Designing a minibinder against an alphaproteobacterial head-tail connector protein

The chemical problem at this site was to match two kinds of surface at once: a helical patch rich in proline and other nonpolar side chains, and an adjoining tail with exposed backbone amides and carbonyls. The target was a head-tail connector protein from Alphaproteobacteria, possibly just one domain of it.

Target sequence: MMQVSVITPPEPIVTWEQARAHLRLDDGDEQQAYVEDLVAVATAWLDGPGGWLGRALGEQTLEAVFPVCGEPAARGYPFPPFLSVVSDVPAVDGATTTVRWRAGYEAGKVPAPVRHAILLMVSHLFNNRDAVTTTAAQPAQLPLGVEALLSPYRVWSV

Starting binder, 64 residues: SIIRRLMRIVEELQEILFEIADEYYEEDDYDEDEMIAFFKFLGQINRVLQKIYFKLQEYEEELA

The predicted pose of the binder on its target:
Amino acid sequence: MMQVSVITPPEPIVTWEQARAHLRLDDGDEQQAYVEDLVAVATAWLDGPGGWLGRALGEQTLEAVFPVCGEPAARGYPFPPFLSVVSDVPAVDGATTTVRWRAGYEAGKVPAPVRHAILLMVSHLFNNRDAVTTTAAQPAQLPLGVEALLSPYRVWSV
Amino acid sequence: SIIRRLMRIVEELQEILFEIADEYYEEDDYDEDEMIAFFKFLGQINRVLQKIYFKLQEYEEELA
């Protein structure tokens, strides 16, 4: 299994405005900080290495060690979508190289069903505060429909 | 090679799958149950396509 590190954290993909509209809260609601934490938790379940989708959602910089090959463009970069290579630094032995690349969706390009799934998870956590305190690693149960919305986009590790 | 060509075709099918999902969701004339069922179907197709891609990749590595 290839080890992938996050070098630059992902850009946000769901805003306070979107979350508060979904929850029917007014701008300036006293719960803003709490809701923003729920958005971060829900997004982290999906986004990037360690996420459920196997994709980079917010633009981020990833790093991994690859074997040296004759066709770098054919190198399969995990956590699509791939945007660009940032650096490619061969090891002294010439057998491997450390590559940093940009991955994720450009601003506004995250698929709408994925954003909606995040909002559904935020709503679930907002209405079930015990789930927030017990989900330090992974949610025990996703709301109905969340996995369905996400499944066309999921990259399975096989 | 033929195998790499097939793998590219599978990638193209996955891109079409994403377009179908986005267009269906954006049309805003769906019943929630129908949407869930349709997205489950798309998810099943996605999983099959990835299995095919993985098998092609294994075969290519064995020929290397």
């Amino acid at each position: 299994m290839m080890q992938v590190s996050v070098i630059t954290p992902p850009e946000p993909i769901v805003t306070w405005e979107q979350a508060r509209a979904h929850l029917r809260l007014d701008d300036g609601d006293e719960q803003q900080a709490y809701v923003e934490d729920l958005v971060a938790v829900a997004t982290a379940w999906l986004d990037g290495p360690g996420g459920w989708l196997g994709r980079a959602l917010g633009e981020q910089t990833l790093e991994a060690v690859f074997p040296v090959c004759g066709e770098p463009a054919a190198r399969g970069y995990p956590f699509p979508p791939f945007l660009s290579v940032v650096s490619d630094v061969p090891a002294v032995d010439g057998a491997t190289t450390t590559v940093r690349w940009r991955a994720g969706y450009e601003a506004g390009k995250v698929p709408a069903p994925v954003r909606h799934a995040i909002l559904l998870m935020v709503s679930h956590l907002f209405n079930n505060r015990d789930a927030v305190t017990t989900t330090a690693a992974q949610p025990a149960q996703l709301p109905l429909g969340v996995e369905a919305l996400l499944s066309p986009y999921r990259v399975w590790s096989v | 090679s033929i195998i790499r060509r097939l793998m590219r075709i599978v990638e193209e099918l996955q891109e079409i799958l994403f377009e179908i999902a986005d267009e269906y969701y954006e049309e805003d004339d769906y019943d929630e149950d129908e949407m869930i069922a349709f997205f489950k179907f798309l998810g099943q197709i996605n999983r099959v396509l990835q299995k095919i891609y993985f098998k092609l990749q294994e075969y290519e590595e064995e020929l290397a």

Every structure and every conclusion about binding here came from computational prediction, with nothing measured. Each trial mutated the current lead, initially the starting binder, and was compared with it. Mutated residues always belong to the binder, and the residues they touch belong to the target.

1. The first trial put serine in place of Tyr25 and tyrosine in place of Phe54. Tyr25, on helix 1, had rested against Ala112, Pro113, His116 and Leu149, hydrogen-bonding to His116; Phe54, on helix 2, had touched Val158. For this binder, the pair was predicted to be binding-neutral, so the lead stayed. Ser25 kept only Pro113, while Tyr54 added a hydrogen bond to the Trp156 backbone, possibly offsetting the loss.

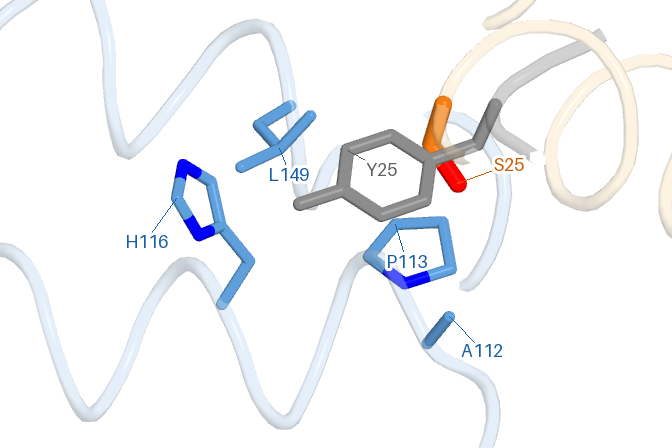
Serine in place of Tyr25 near Ala112, Pro113, His116 and Leu149, with the old side chain gray, the new one orange and target residues blue. These views use one predicted model apiece and draw its polar contacts as dashes; the text counts only contacts that most of the models share.

2. Arginine went in place of Leu17, tyrosine in place of Met35 and tyrosine in place of Gly43. Met35 had contacted Leu149; the others had grazed Pro152, with Gly43 also near Ser151 and Trp156. Applied to this binder, the set was predicted to be very detrimental to binding. No reliable pose emerged, though crowding where glycine had been was one plausible cause.

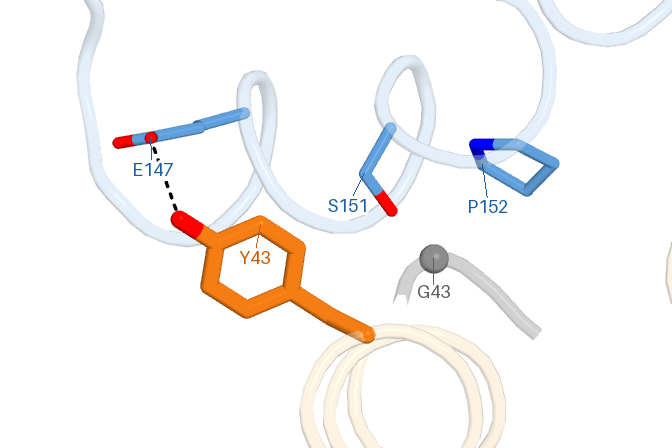
Tyrosine in place of Gly43, with target Glu147, Ser151 and Pro152.

3. Next came tyrosine in place of Met35 and isoleucine in place of Leu42, the helix 2 contacts for Leu149 and Pro152 respectively. The pair appeared detrimental to predicted binding, and the binder's placement became uncertain. Both replacements were largely hydrophobic, so shape may have mattered.

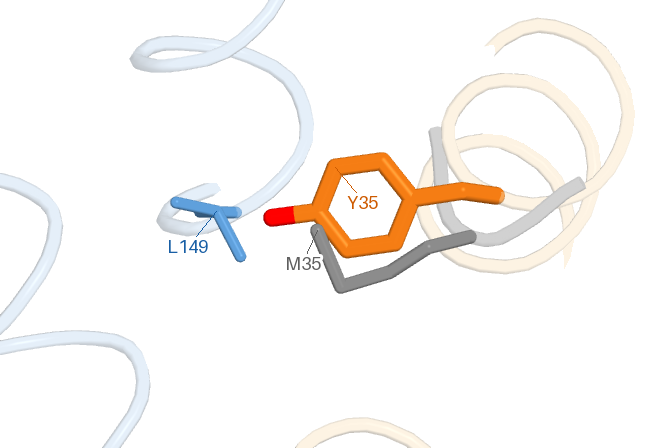
Tyrosine in place of Met35, with target Leu149.

4. This trial used tryptophan in place of Tyr25, phenylalanine in place of Asn46 and leucine in place of Gln50. Tyr25 had covered the patch around Pro113, while Asn46 had hydrogen-bonded to the backbone of Ser151, Pro152 and Arg154, and Gln50 to that of Arg154 and Trp156. The combination was predicted to hinder binding severely, leaving no trustworthy pose. Nonpolar side chains at 46 and 50 could not make those bonds, a likely cost.

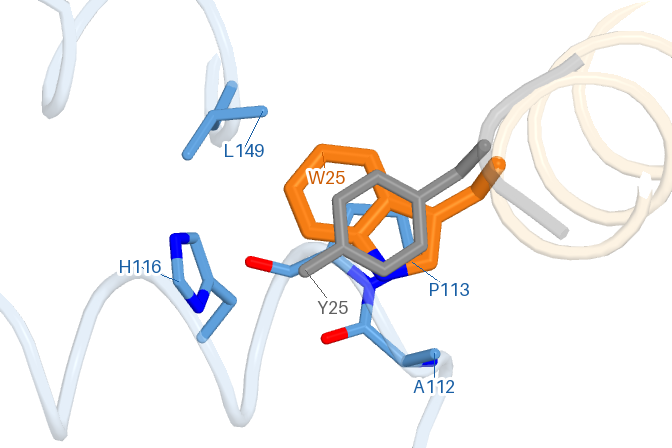
Tryptophan in place of Tyr25, overlaid on the earlier pose, with target Ala112, Pro113, His116 and Leu149.

5. Tryptophan went in place of Asp22, which had hydrogen-bonded to Tyr153, and leucine in place of Phe39, which had lain against Pro113, Leu149 and Pro152. Together they were predicted to be highly detrimental, and the complex could not be modelled confidently. Losing either the polar contact or the broad ring could have been responsible.

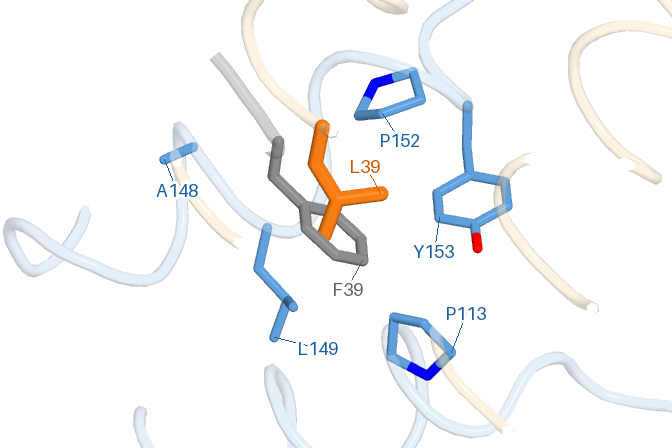
Leucine in place of Phe39, with target Pro113, Leu149, Pro152 and Tyr153.

6. Glutamine in place of Leu42 came with glutamate in place of Phe54, where the old residues had touched Pro152 and Val158 respectively. The pair appeared detrimental to computed binding, with no dependable pose. Polar groups probably made poorer partners for those nonpolar side chains.

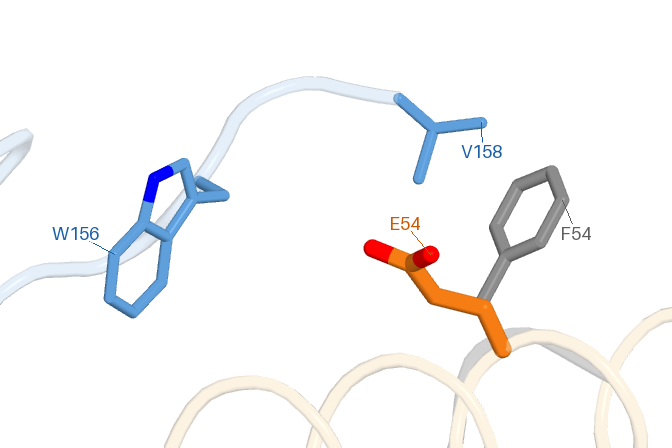
Glutamate in place of Phe54, with target Trp156 and Val158.

7. Glutamine went in place of Asp22, the partner of Tyr153, and asparagine in place of Phe54, the partner of Val158. These were predicted to be binding-neutral, and the lead was unchanged. Gln22 hydrogen-bonded to the Ala112 backbone instead, and Asn54 only brushed Ser157, suggesting that neither original contact was indispensable.

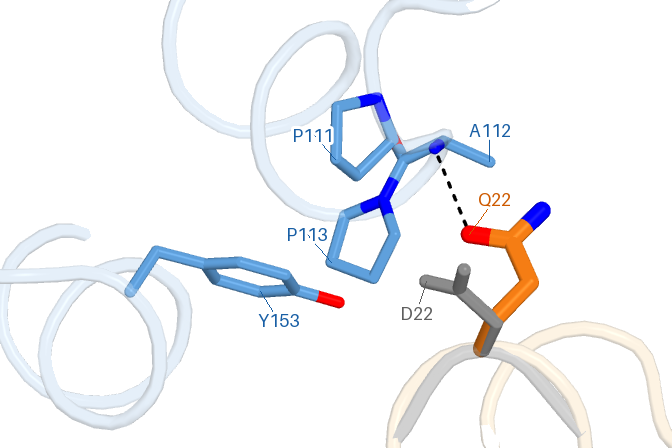
Glutamine in place of Asp22, with target Pro111, Ala112, Pro113 and Tyr153.

8. Leucine in place of Phe39, from the patch around Leu149, was paired with tyrosine in place of Phe54, beside Val158. The pair was predicted to be very detrimental and gave no reliable pose. Since Tyr54 had been tolerated in trial 1, suspicion fell on the loss of the Phe39 ring.

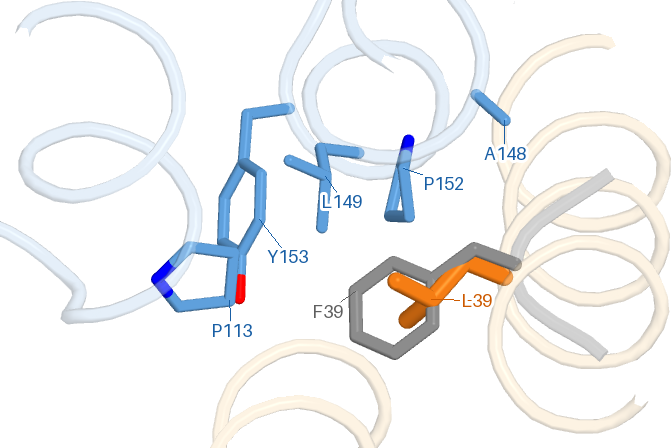
Leucine in place of Phe39, with target Pro113, Ala148, Leu149 and Pro152.

9. Aspartate went in place of Leu17, which had skimmed Pro152, and proline in place of Ile36, which had sat against Gly145. They appeared strongly detrimental to predicted binding, with the pose unresolved. Proline lacks a backbone NH and may have disrupted helix 2, although the aspartate could also have contributed.

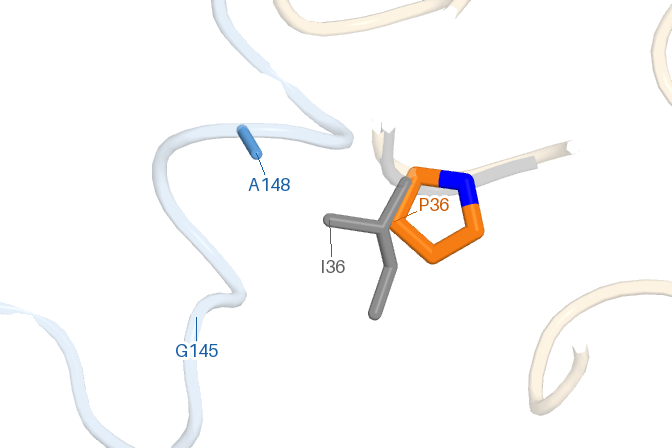
Proline in place of Ile36, with target Gly145 and Ala148.

10. This trial put glutamate in place of Phe18 and histidine in place of Gln50. Phe18 had touched target Arg55 and Tyr153; Gln50 had lain along Val155 and Trp156, bonding to the tail's backbone. The pair was predicted to help binding greatly and became the current lead. Glu18 formed a salt bridge with target Arg55, while His50 kept the packing and the Trp156 backbone bond. Either the charge pairing or a polar ring against the tail could have explained the gain.

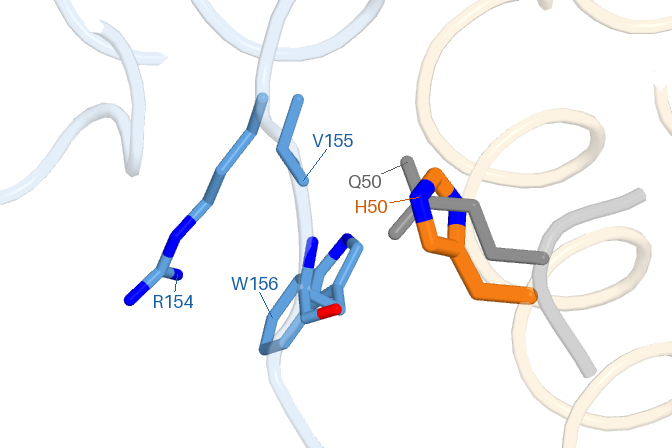
Histidine in place of Gln50, with target Arg154, Val155 and Trp156.

11. Alanine went in place of Glu18, the partner of target Arg55, and methionine in place of Phe39, which had spanned Pro113, Ala148, Leu149 and Pro152. The pair was predicted to be highly detrimental. Ala18 still touched Tyr153, and binder Glu15 took over the salt bridge, but Met39 lost Pro113 and Ala148. That again implicated the missing ring.

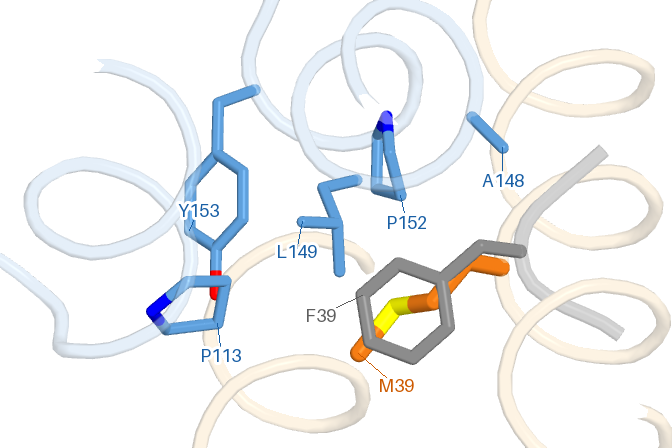
Methionine in place of Phe39, with target Pro113, Ala148, Leu149 and Pro152.

12. Isoleucine went in place of Gln14, alanine in place of Lys40 and histidine in place of Phe54. Gln14 had no stable contact, Lys40 had touched Ala148, and Phe54 had lain along Trp156, Ser157 and Val158. The set appeared beneficial to predicted binding and became the current lead. Ile14 stayed off the target and Ala40 made only glancing contact. His54 hydrogen-bonded to the Trp156 backbone as His50 lost that bond, so the contacts did not clearly explain the gain.

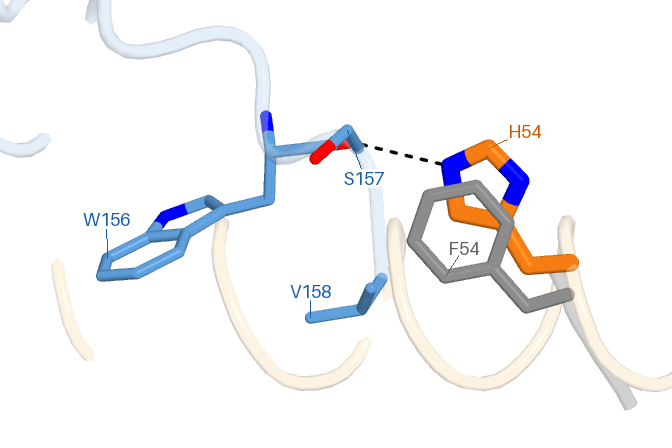
Histidine in place of Phe54, with target Trp156, Ser157 and Val158.

13. Glutamate went in place of Arg8, which had no lasting target contact, and alanine in place of Glu18, which had paired with target Arg55. These were predicted to help binding and were carried forward. Glu8 made no steady contact, Ala18 kept Tyr153, and binder Arg47 gained a hydrogen bond to the Val158 backbone. The cause was unclear, but the Glu18 salt bridge seemed dispensable, pointing back to His50 in trial 10 and Met39 in trial 11.

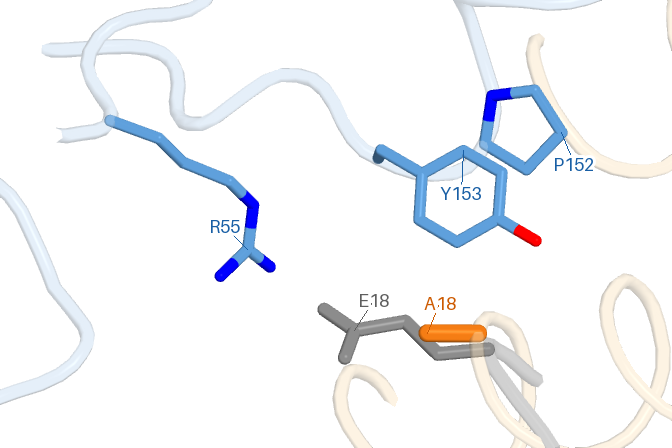
Alanine in place of Glu18, with target Arg55, Pro152 and Tyr153.

14. Leucine went in place of Ile16 on helix 1, and lysine in place of Asp29 in the loop; neither old residue had consistently touched the target. The pair was predicted to be neutral and was not kept. Both stayed clear of the interface, which probably explained the result, although binder His54 lost a bond to the Ser157 backbone.

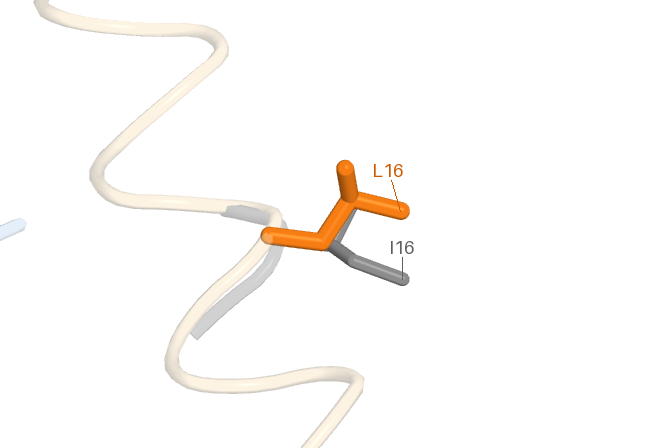
Leucine in place of Ile16, with no target residue close enough to draw.

15. Glutamine went in place of His50 and tyrosine in place of His54. The histidines had lined the tail from Val155 to Val158, hydrogen-bonding to its backbone. The pair appeared strongly detrimental to predicted binding. Both replacements still bonded to Trp156, but Gln50 lost Val155, Tyr54 lost Ser157, and binder Arg47 released Val158. Histidine apparently fitted the tail more closely at one or both positions.

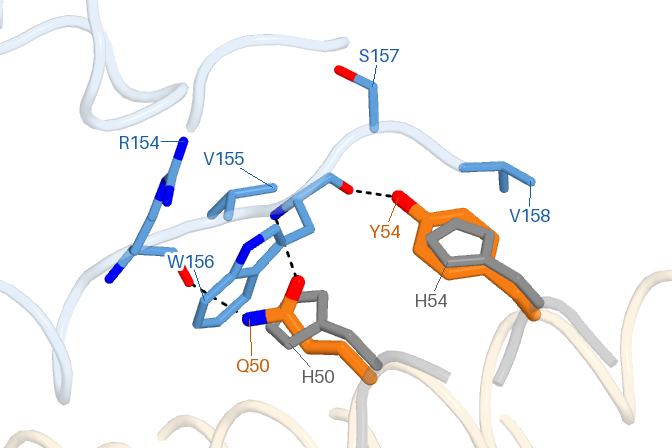
Glutamine in place of His50 and tyrosine in place of His54, with target Arg154 through Val158.

16. This trial put serine in place of Ala21, glutamate in place of Met35 and lysine in place of Arg47. Ala21 had touched Pro152 and Tyr153, Met35 had touched Leu149, and Arg47 had lain against Trp156 while bonding to Val158. The set was predicted to hinder binding severely. Ser21 kept its contacts, but Glu35 left Leu149 and Lys47 lost the Val158 bond. Charge beside a leucine and the missing guanidinium were both plausible costs.

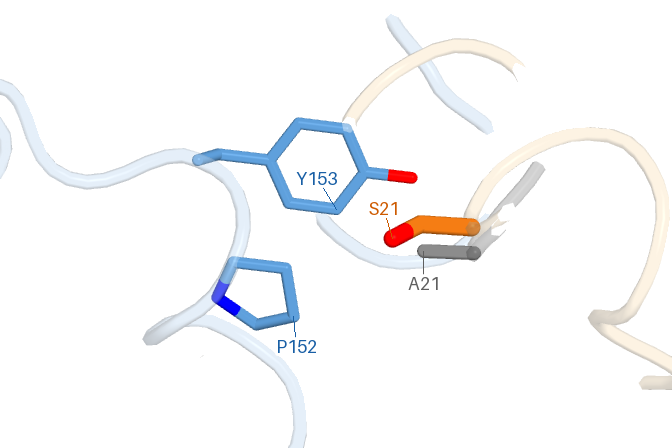
Serine in place of Ala21, with target Pro152 and Tyr153.

17. Tryptophan went in place of Asp22, which had hydrogen-bonded to Tyr153, and leucine in place of Gly43, which had grazed Ser151 and Pro152. The pair was predicted to be very detrimental, with no credible pose. Added bulk may have held the helices off the target.

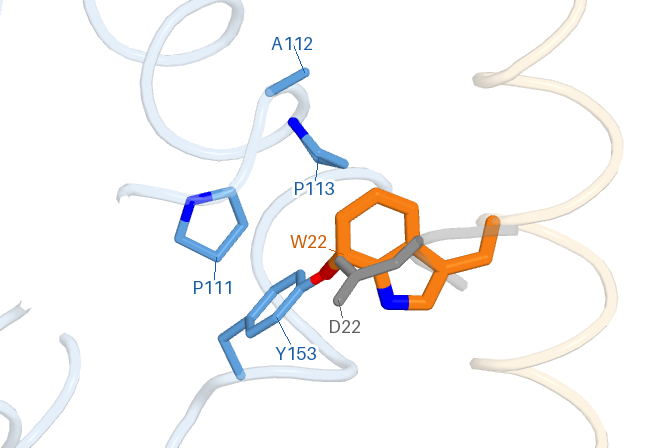
Tryptophan in place of Asp22, with target Pro111, Ala112, Pro113 and Tyr153.

18. Alanine went in place of Gly43, near Ser151 and Pro152, and leucine in place of His50, which had contacted Val155 and bonded to Trp156. They appeared strongly detrimental to predicted binding, and no confident placement was found. Leucine could not make the histidine's hydrogen bond, and even a methyl at 43 may have been too large.

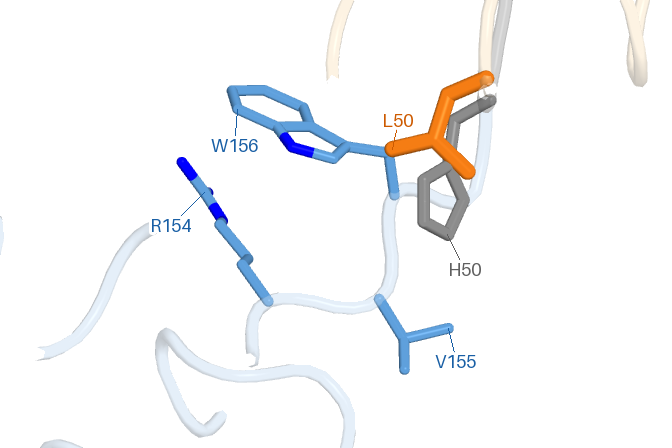
Leucine in place of His50, overlaid on the earlier pose, with target Arg154, Val155 and Trp156.

The best design came from trial 13 and carried Glu8, Ile14, Ala18, Ala40, His50 and His54. It had a confidently modelled interface and was predicted to bind far better than the starting binder.

Final sequence: SIIRRLMEIVEELIEILAEIADEYYEEDDYDEDEMIAFFAFLGQINRVLHKIYHKLQEYEEELA

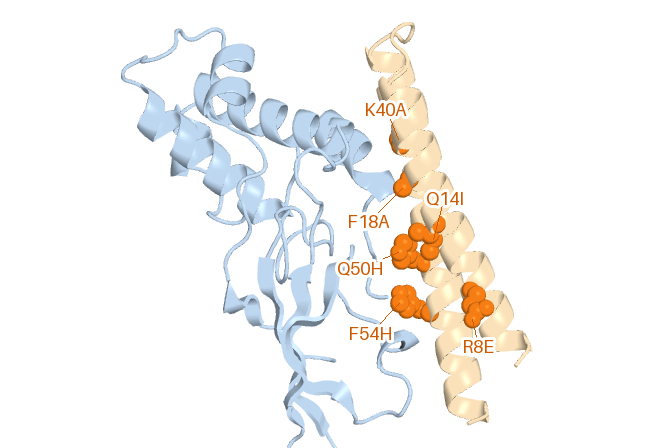
The final complex, with the target pale blue, the binder pale orange and side chains that differ from the start as orange spheres.

No mutation was tested alone, so the lessons remained inferences. On the target's helical patch, the predictions favored an aromatic ring at binder position 39, supported by nonpolar Met35, Ile36 and Leu42. Along the tail, they favored side chains that both pack and hydrogen-bond to backbone: Asn46, Arg47, His50 and His54. Beside target Tyr153, they favored small Ala18 and Ala21 and a modest polar residue at 22, while Tyr25 covered target Pro113 but seemed replaceable. The predictions argued against aliphatic residues at 39 or 50, tryptophan at 22, tyrosine or charge at 35, proline at 36, and anything larger than glycine at 43.